# Reshaping a Minibinder for an Hpt Domain

The target was an Hpt domain-containing protein from Colwelliaceae, possibly a single domain of it: MKNQNIDKVKLQLPGINYDIGVANVLGDDEIYQEIILMFYEDHSKDDENIQKAILRYDGDNCKRLVHTLKGVACSIGAMALFEQVKLLDIAINERREGDYQHLLEALKPEFNRVIKGIEIALINKM

The starting design was a 63-residue minibinder with two helices: DDDEDEDEEDRNEEKKRRILEHLAEIYKAAKEASKEDDDDGDDLISKFEELIFWLIRLLIRKQ

Predicted starting complex, target first:
Amino acid sequence: MKNQNIDKVKLQLPGINYDIGVANVLGDDEIYQEIILMFYEDHSKDDENIQKAILRYDGDNCKRLVHTLKGVACSIGAMALFEQVKLLDIAINERREGDYQHLLEALKPEFNRVIKGIEIALINKM
Amino acid sequence: DDDEDEDEEDRNEEKKRRILEHLAEIYKAAKEASKEDDDDGDDLISKFEELIFWLIRLLIRKQ
């Protein structure tokens, strides 16, 4: 009873636009926060896994990982991350292999900002 | 008061199911309009696919 409010104004998620993300689940704050936790469970290692796919010349896995990360970033409202991942996704679709590594390096800072924000706000309470 | 626990769980599951149905309708319409090429100018389809997968997993996880 006393814990009936989830104060979305105080939920600090760097790199994630809460209002954009929660609209994707029809404004339901509780379900949206479950979605953010599932994003963390599923995707917190994506930068490492994409790096491995590039180094191993595993083009199918690289394409799959990058395309999925683009979609899930948009799903949670991580719009700056979405734009960075989209650049790599485009390079993969155009087969510009010489651009893969530097585009991955470019998206890593935003990816890490998003992941750390989720850890602080929802996982670790630092 | 009363037996809100059971109603609250039923209501939560119903909310997830209603959101899933809504997303599935949007996804179906977007897929029909796109005719599936791999045009990344419209990222709407990928977004809804991932949301739908997550909602299904939440419903299967019980409660």

The site lay mostly on target helices. It combined nonpolar residues such as Ile35, Met38, Phe39 and Val72 with a stretch running from His67 through Gly71 to Ser75, and an edge where Val25, Leu26 and Ile31 sat among the acidic Asp28, Glu30 and Glu34.

All structures here were modelled, and every effect on binding came from a computed interface score rather than an experiment. Each variant was built on and compared with the best design so far, called the reference.

## Polar contacts and their neighbors

The first variant combined three binder swaps: Lys15 to Glu, Leu23 to Met and Lys47 to Glu. In helix 1, Lys15 had formed a salt bridge with target Asp28, and Leu23 had grazed target Asn24. In helix 2, Lys47 had lain against target Asn24, Cys74 and Ser75, with a hydrogen bond to Asn24 and a backbone hydrogen bond to Ser75.

Predicted affinity fell sharply, and the binder could no longer be placed reliably. Two charge reversals may have been costly at a site with an acidic edge, but no single swap could be blamed.

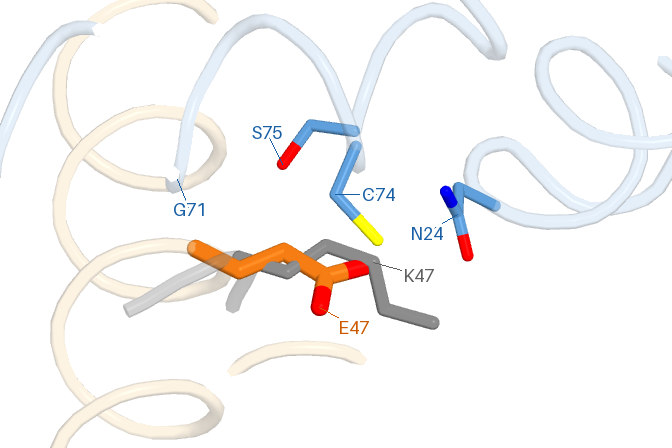
Lys47 to Glu, with the old side chain in gray, the new one in orange, and target Asn24, Gly71, Cys74 and Ser75 in blue. Only one of the repeated predictions is pictured each time, with dashes for its possible hydrogen bonds; some don't hold up in repeat predictions, and the text doesn't count them.

Asp40 to Glu lengthened a helix 2 side chain that had hydrogen-bonded to target Asn93 while sitting near the like charge of target Asp89. The score was essentially unchanged. Glu40 made no lasting contact, so the loss of a hydrogen bond may have been offset by relief from repulsion.

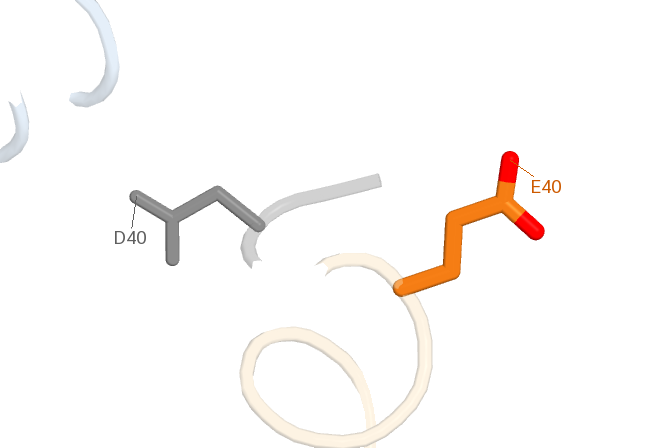
Asp40 to Glu, with the old binder overlaid on the new pose and no target residue near enough to draw.

Lys47 to Ala removed the long side chain that had lain along target Asn24, Cys74 and Ser75. Predicted affinity held steady. Ala47 rested against target Gly71 and Cys74 without the hydrogen bonds, which suggested that they had added little. Such bonds often only replace those made with water.

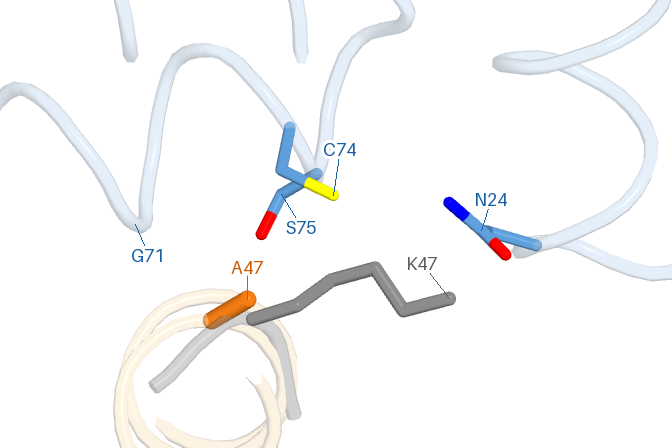
Lys47 to Ala beside target Asn24, Gly71, Cys74 and Ser75.

## Along the target helix from Glu30 to Asp42

Leu58 to Phe enlarged a residue near the end of binder helix 2 that had leaned on target Glu34 and Met38. The variant scored level with the reference. The ring kept both contacts and also reached target Ile35, but apparently served no better than leucine.

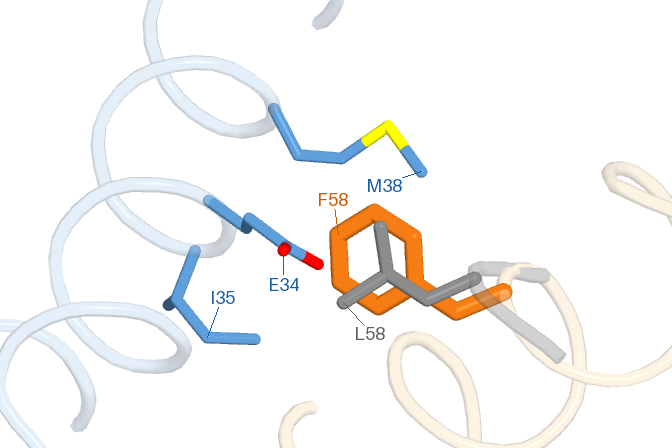
Leu58 to Phe with target Glu34, Ile35 and Met38.

Leu58 to Asn put a polar group of roughly similar size where leucine had met target Glu34 and Met38. The result was far inferior by the score, and no dependable bound arrangement emerged. Since both leucine and phenylalanine were accepted, the position probably needed a nonpolar surface. An amide is costly to bury without hydrogen-bonding partners.

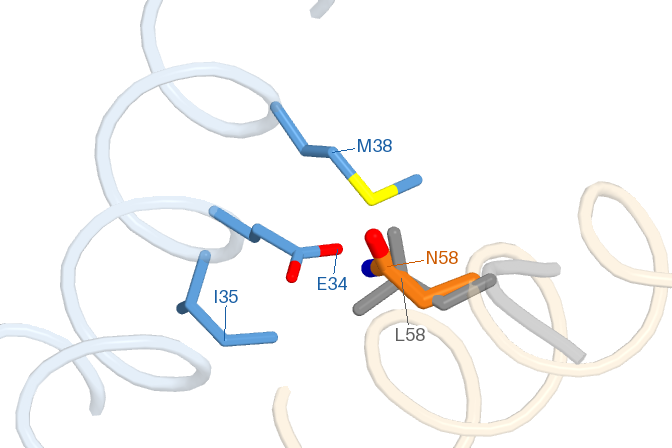
Leu58 to Asn, overlaid on the earlier design's pose, with target Glu34, Ile35 and Met38.

Lys15 to Gln neutralized the helix 1 residue that had paired with target Asp28. There was little change in predicted affinity. Gln15 settled against target Ile31, binder Arg18 gained salt bridges to target Asp28 and Glu30, and binder His22 reached target Val25. Meanwhile, binder Lys16 lost target Ile31, and binder Ile19 lost target Val25 and Leu26. The gains and losses seemed to cancel, with arginine taking over the charge pairing.

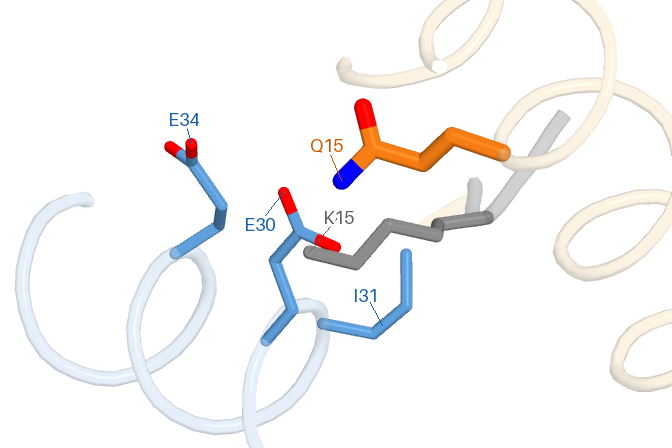
Lys15 to Gln near target Glu30, Ile31 and Glu34, with the old binder overlaid on the new pose.

Trp54 to Arg replaced a helix 2 ring that had nestled among target Ile35, Met38, Phe39, Val72 and Ile76 and hydrogen-bonded to target Asp42. Predicted affinity fell steeply, leaving no trustworthy model of the complex. The likely cause was the cost of burying a charge in a largely hydrophobic pocket, even with an aspartate nearby.

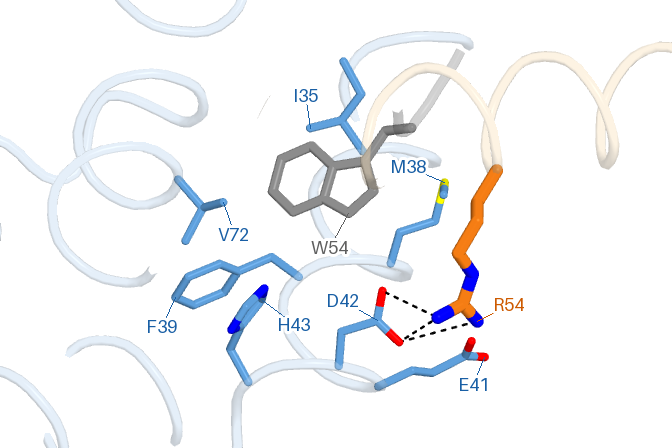
Trp54 to Arg among target Ile35, Met38, Phe39, Asp42 and Val72.

## The middle of helix 2

Ser46 to Leu, still on the starting design, exchanged a small residue that had hydrogen-bonded to target His67 for a larger, nonpolar one. Predicted affinity rose greatly, and this variant became the reference. Leu46 fitted against target His67 and Gly71. Glycine has no side chain and leaves a hollow on a helix surface, which leucine probably covered better than serine could.

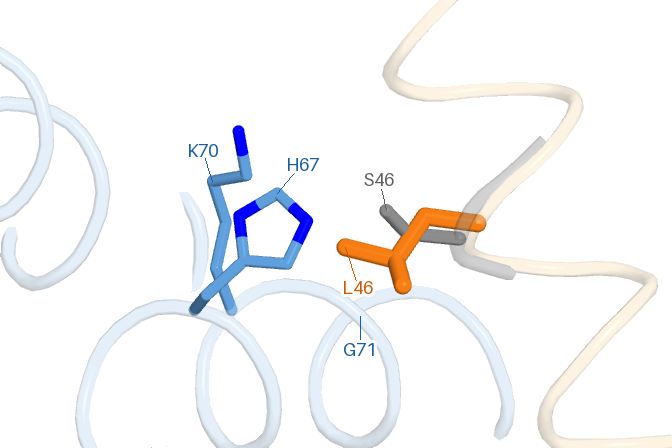
Ser46 to Leu with target His67, Lys70 and Gly71.

Trp54 to Phe placed a smaller ring where tryptophan had occupied the target's nonpolar pocket and bonded to its Asp42. This variant was superior by the score and was carried forward together with Leu46. Phe54 retained target Ile35, Met38, Phe39 and Val72 but gave up Ile76 and the hydrogen bond. Considered alongside the arginine result, this suggested that hydrophobic fit mattered more here than sheer size or a polar link.

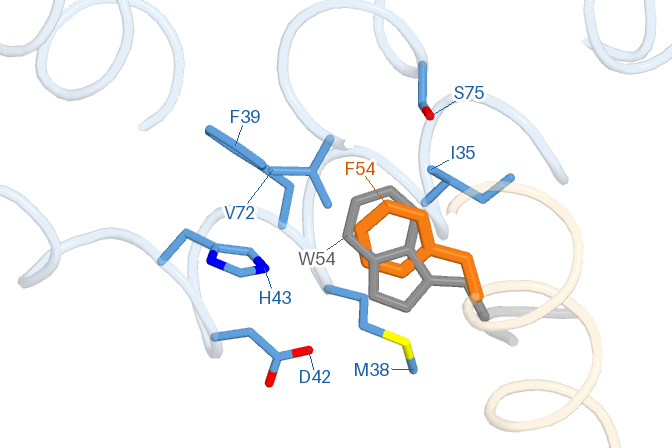
Trp54 to Phe among target Ile35, Met38, Phe39, Asp42 and Val72.

## Around target Val25 and Leu26

The next variant joined Glu21 to Ala and His22 to Ile in helix 1 with binder Asp42 to Lys in helix 2. His22 had rested on target Leu26, while the other two had no persistent partners. Predicted affinity rose, and all three swaps entered the reference.

Ile22 contacted target Val25, Leu26 and Ile31, Ala21 brushed target Leu26, and Lys42 stayed free of the target. Binder Lys15 took over from Lys16 in touching target Ile31 and pairing with target Glu34. Binder Arg18 gained a salt bridge to target Asp28, and binder Ile19 lost target Val25. Broader hydrophobic packing by Ile22 was a plausible reason, as was the binder's reduced negative charge, but no swap was tested alone.

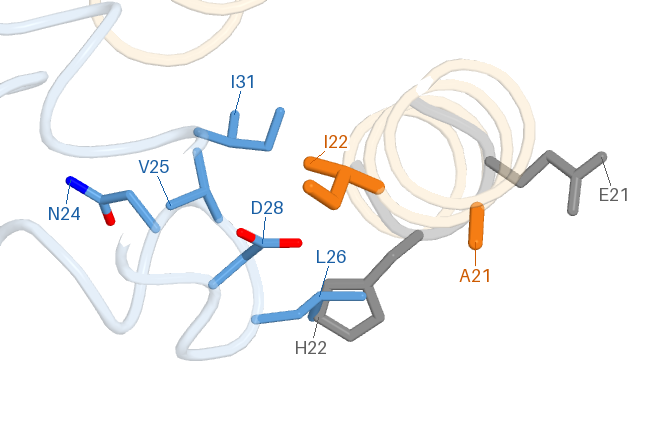
His22 to Ile and Glu21 to Ala near target Val25, Leu26 and Ile31, with the old binder overlaid on the new pose.

## The margins of the interface

Phe48 to Tyr added a hydroxyl to a helix 2 residue that had no regular partner on the target. The score hardly moved. Tyr48 found no partner either, and binder Lys47 lost its backbone hydrogen bond to target Ser75, again suggesting that this bond mattered little.

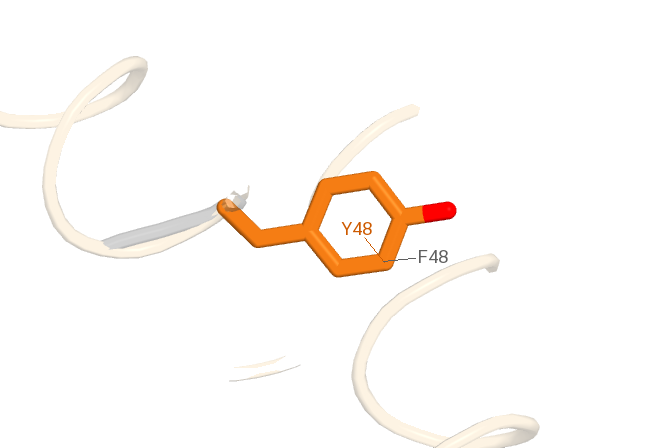
Phe48 to Tyr, with no target residue close enough to show.

Tyr27 to Glu put an acid in place of a helix 1 ring that had stood clear of the target. Predicted affinity stayed about the same, probably because Glu27 also remained outside the interface.

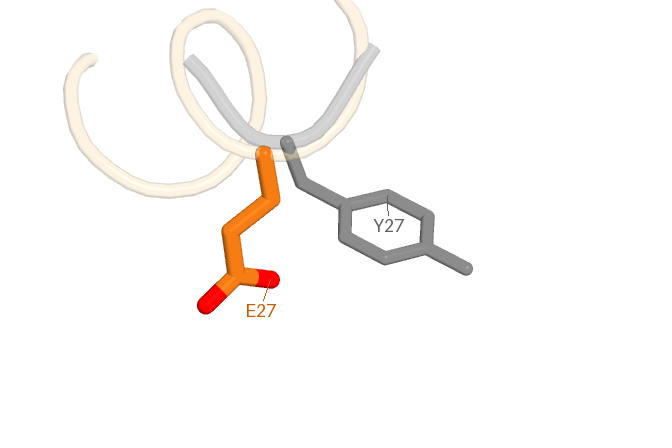
Tyr27 to Glu, with no target residue within drawing range.

Asp3 to Asn removed a charge from the binder's N-terminal loop, where it had made no sustained target contact. The variant was comparable to the reference by the score. Asn3 was equally unengaged, so the swap presumably had little to act on.

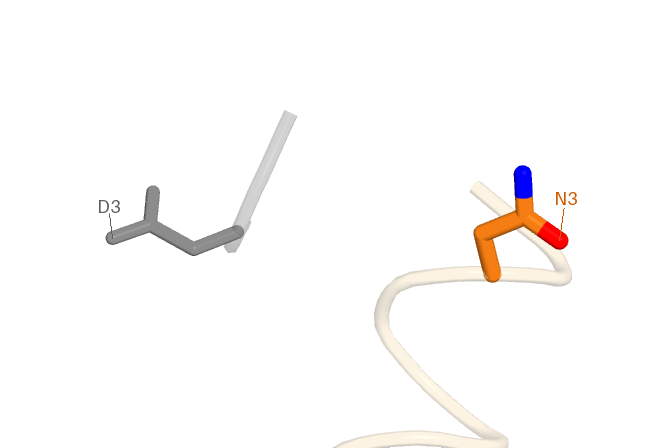
Asp3 to Asn, with the old binder overlaid on the new pose and no target residue nearby.

## Along the target helix from Thr68 to Ser75

Asp7 to Glu in the binder's N-terminal loop came with Ile45 to Val and Glu50 to Lys in helix 2. Only Glu50 had consistently touched the target, at Gly71 and Val72. Predicted affinity neither rose nor fell appreciably. Lys50 kept those contacts and added target Thr68, while Glu7 and Val45 remained unpartnered. Position 50 may have packed through its methylene groups, which glutamate and lysine both supply.

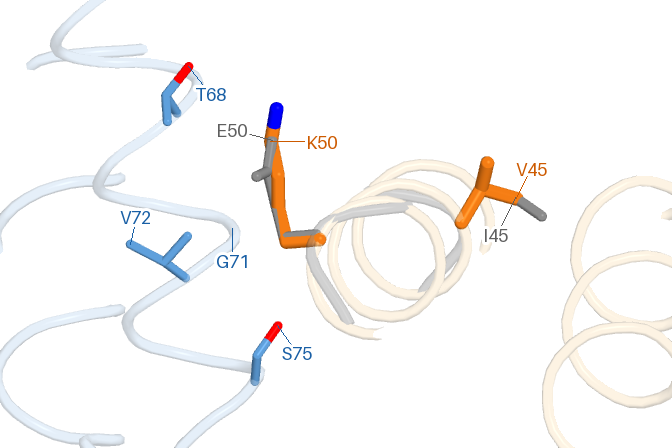
Glu50 to Lys and Ile45 to Val with target Thr68, Gly71, Val72 and Ser75.

Another variant combined Lys47 to Ala, Phe48 to Tyr and Glu50 to Lys. Lys47 had engaged target Asn24, Cys74 and Ser75, Glu50 had met target Gly71 and Val72, and Phe48 had lacked a partner. The combination roughly tied with the reference by the score.

Ala47 touched target Cys74 and Ser75, Tyr48 skimmed target Asn24, and Lys50 again added target Thr68. Binder Leu46 lost a contact with target Lys70 that it had made in the reference. These small exchanges apparently brought no net benefit.

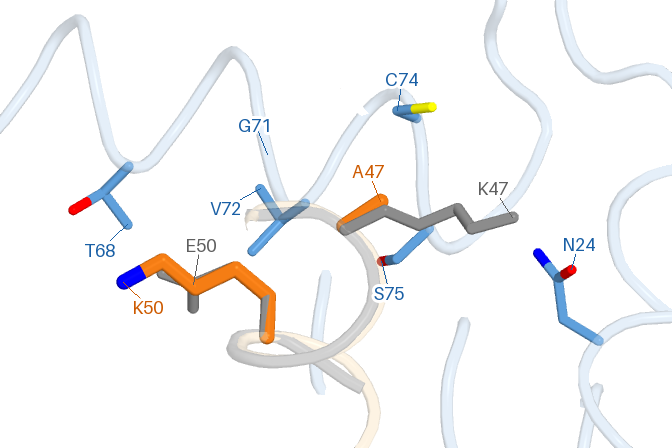
Lys47 to Ala and Glu50 to Lys with target Asn24, Thr68, Gly71, Val72, Cys74 and Ser75.

Ala30 to Ile, at a helix 1 position away from the target, was then combined with Lys47 to Ala and Glu50 to Lys, whose original residues had made the contacts just described. Predicted affinity was little altered. Ile30 stayed out of contact, Ala47 and Lys50 packed as in the previous variant, and Leu46 again lost target Lys70. Binder Leu51 gained target Val25 and Ile35, and the contacts did not explain why this brought no advantage.

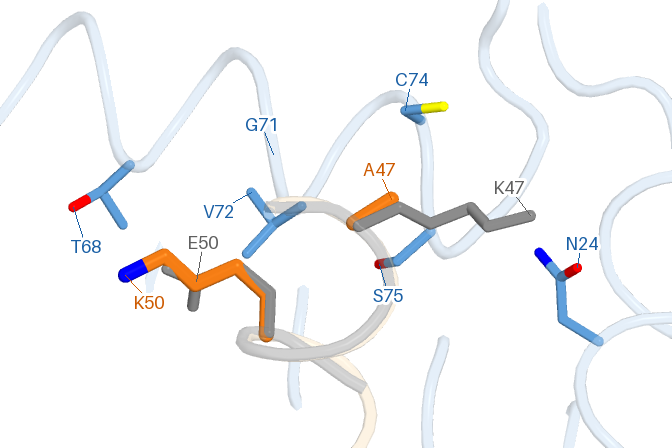
Lys47 to Ala and Glu50 to Lys beside target Asn24, Thr68, Gly71, Val72, Cys74 and Ser75.

## The interface as a whole

The best design carried Ser46 to Leu, Trp54 to Phe, and the joint swaps Glu21 to Ala, His22 to Ile and Asp42 to Lys. It was far superior to the start by the score, and its interface was modelled with confidence.

Its sequence was: DDDEDEDEEDRNEEKKRRILAILAEIYKAAKEASKEDDDDGKDLILKFEELIFFLIRLLIRKQ

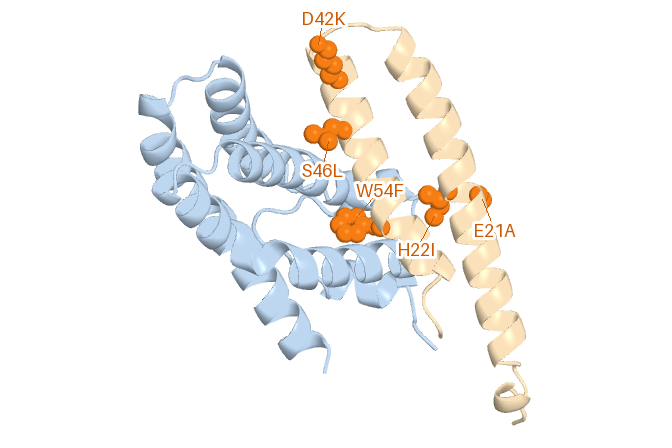
The final complex, with the target in pale blue, the binder in pale orange and the side chains changed from the start as orange spheres.

The predictions favored a binder whose second helix presented a nonpolar face: leucine at 46 over target His67 and Gly71, phenylalanine at 54 among target Ile35, Met38, Phe39 and Val72, and leucine or phenylalanine at 58 beside target Met38. On helix 1, they favored the set of swaps that placed Ile22 against target Val25, Leu26 and Ile31.

Complementary charges bordered this core in the model. Binder Lys15 and Arg61 paired with target Glu34, binder Arg18 with target Asp28 and Glu30, binder Arg57 with target Asp42, and binder Asp43 with target Lys70 and Lys86, although most of these pairs were never tested. Alanine at binder position 47 and lysine at 50 were tolerated, and single swaps outside the interface offered no gain. The predictions argued against arginine at 54, asparagine at 58, and the combination of glutamates at 15 and 47 with methionine at 23.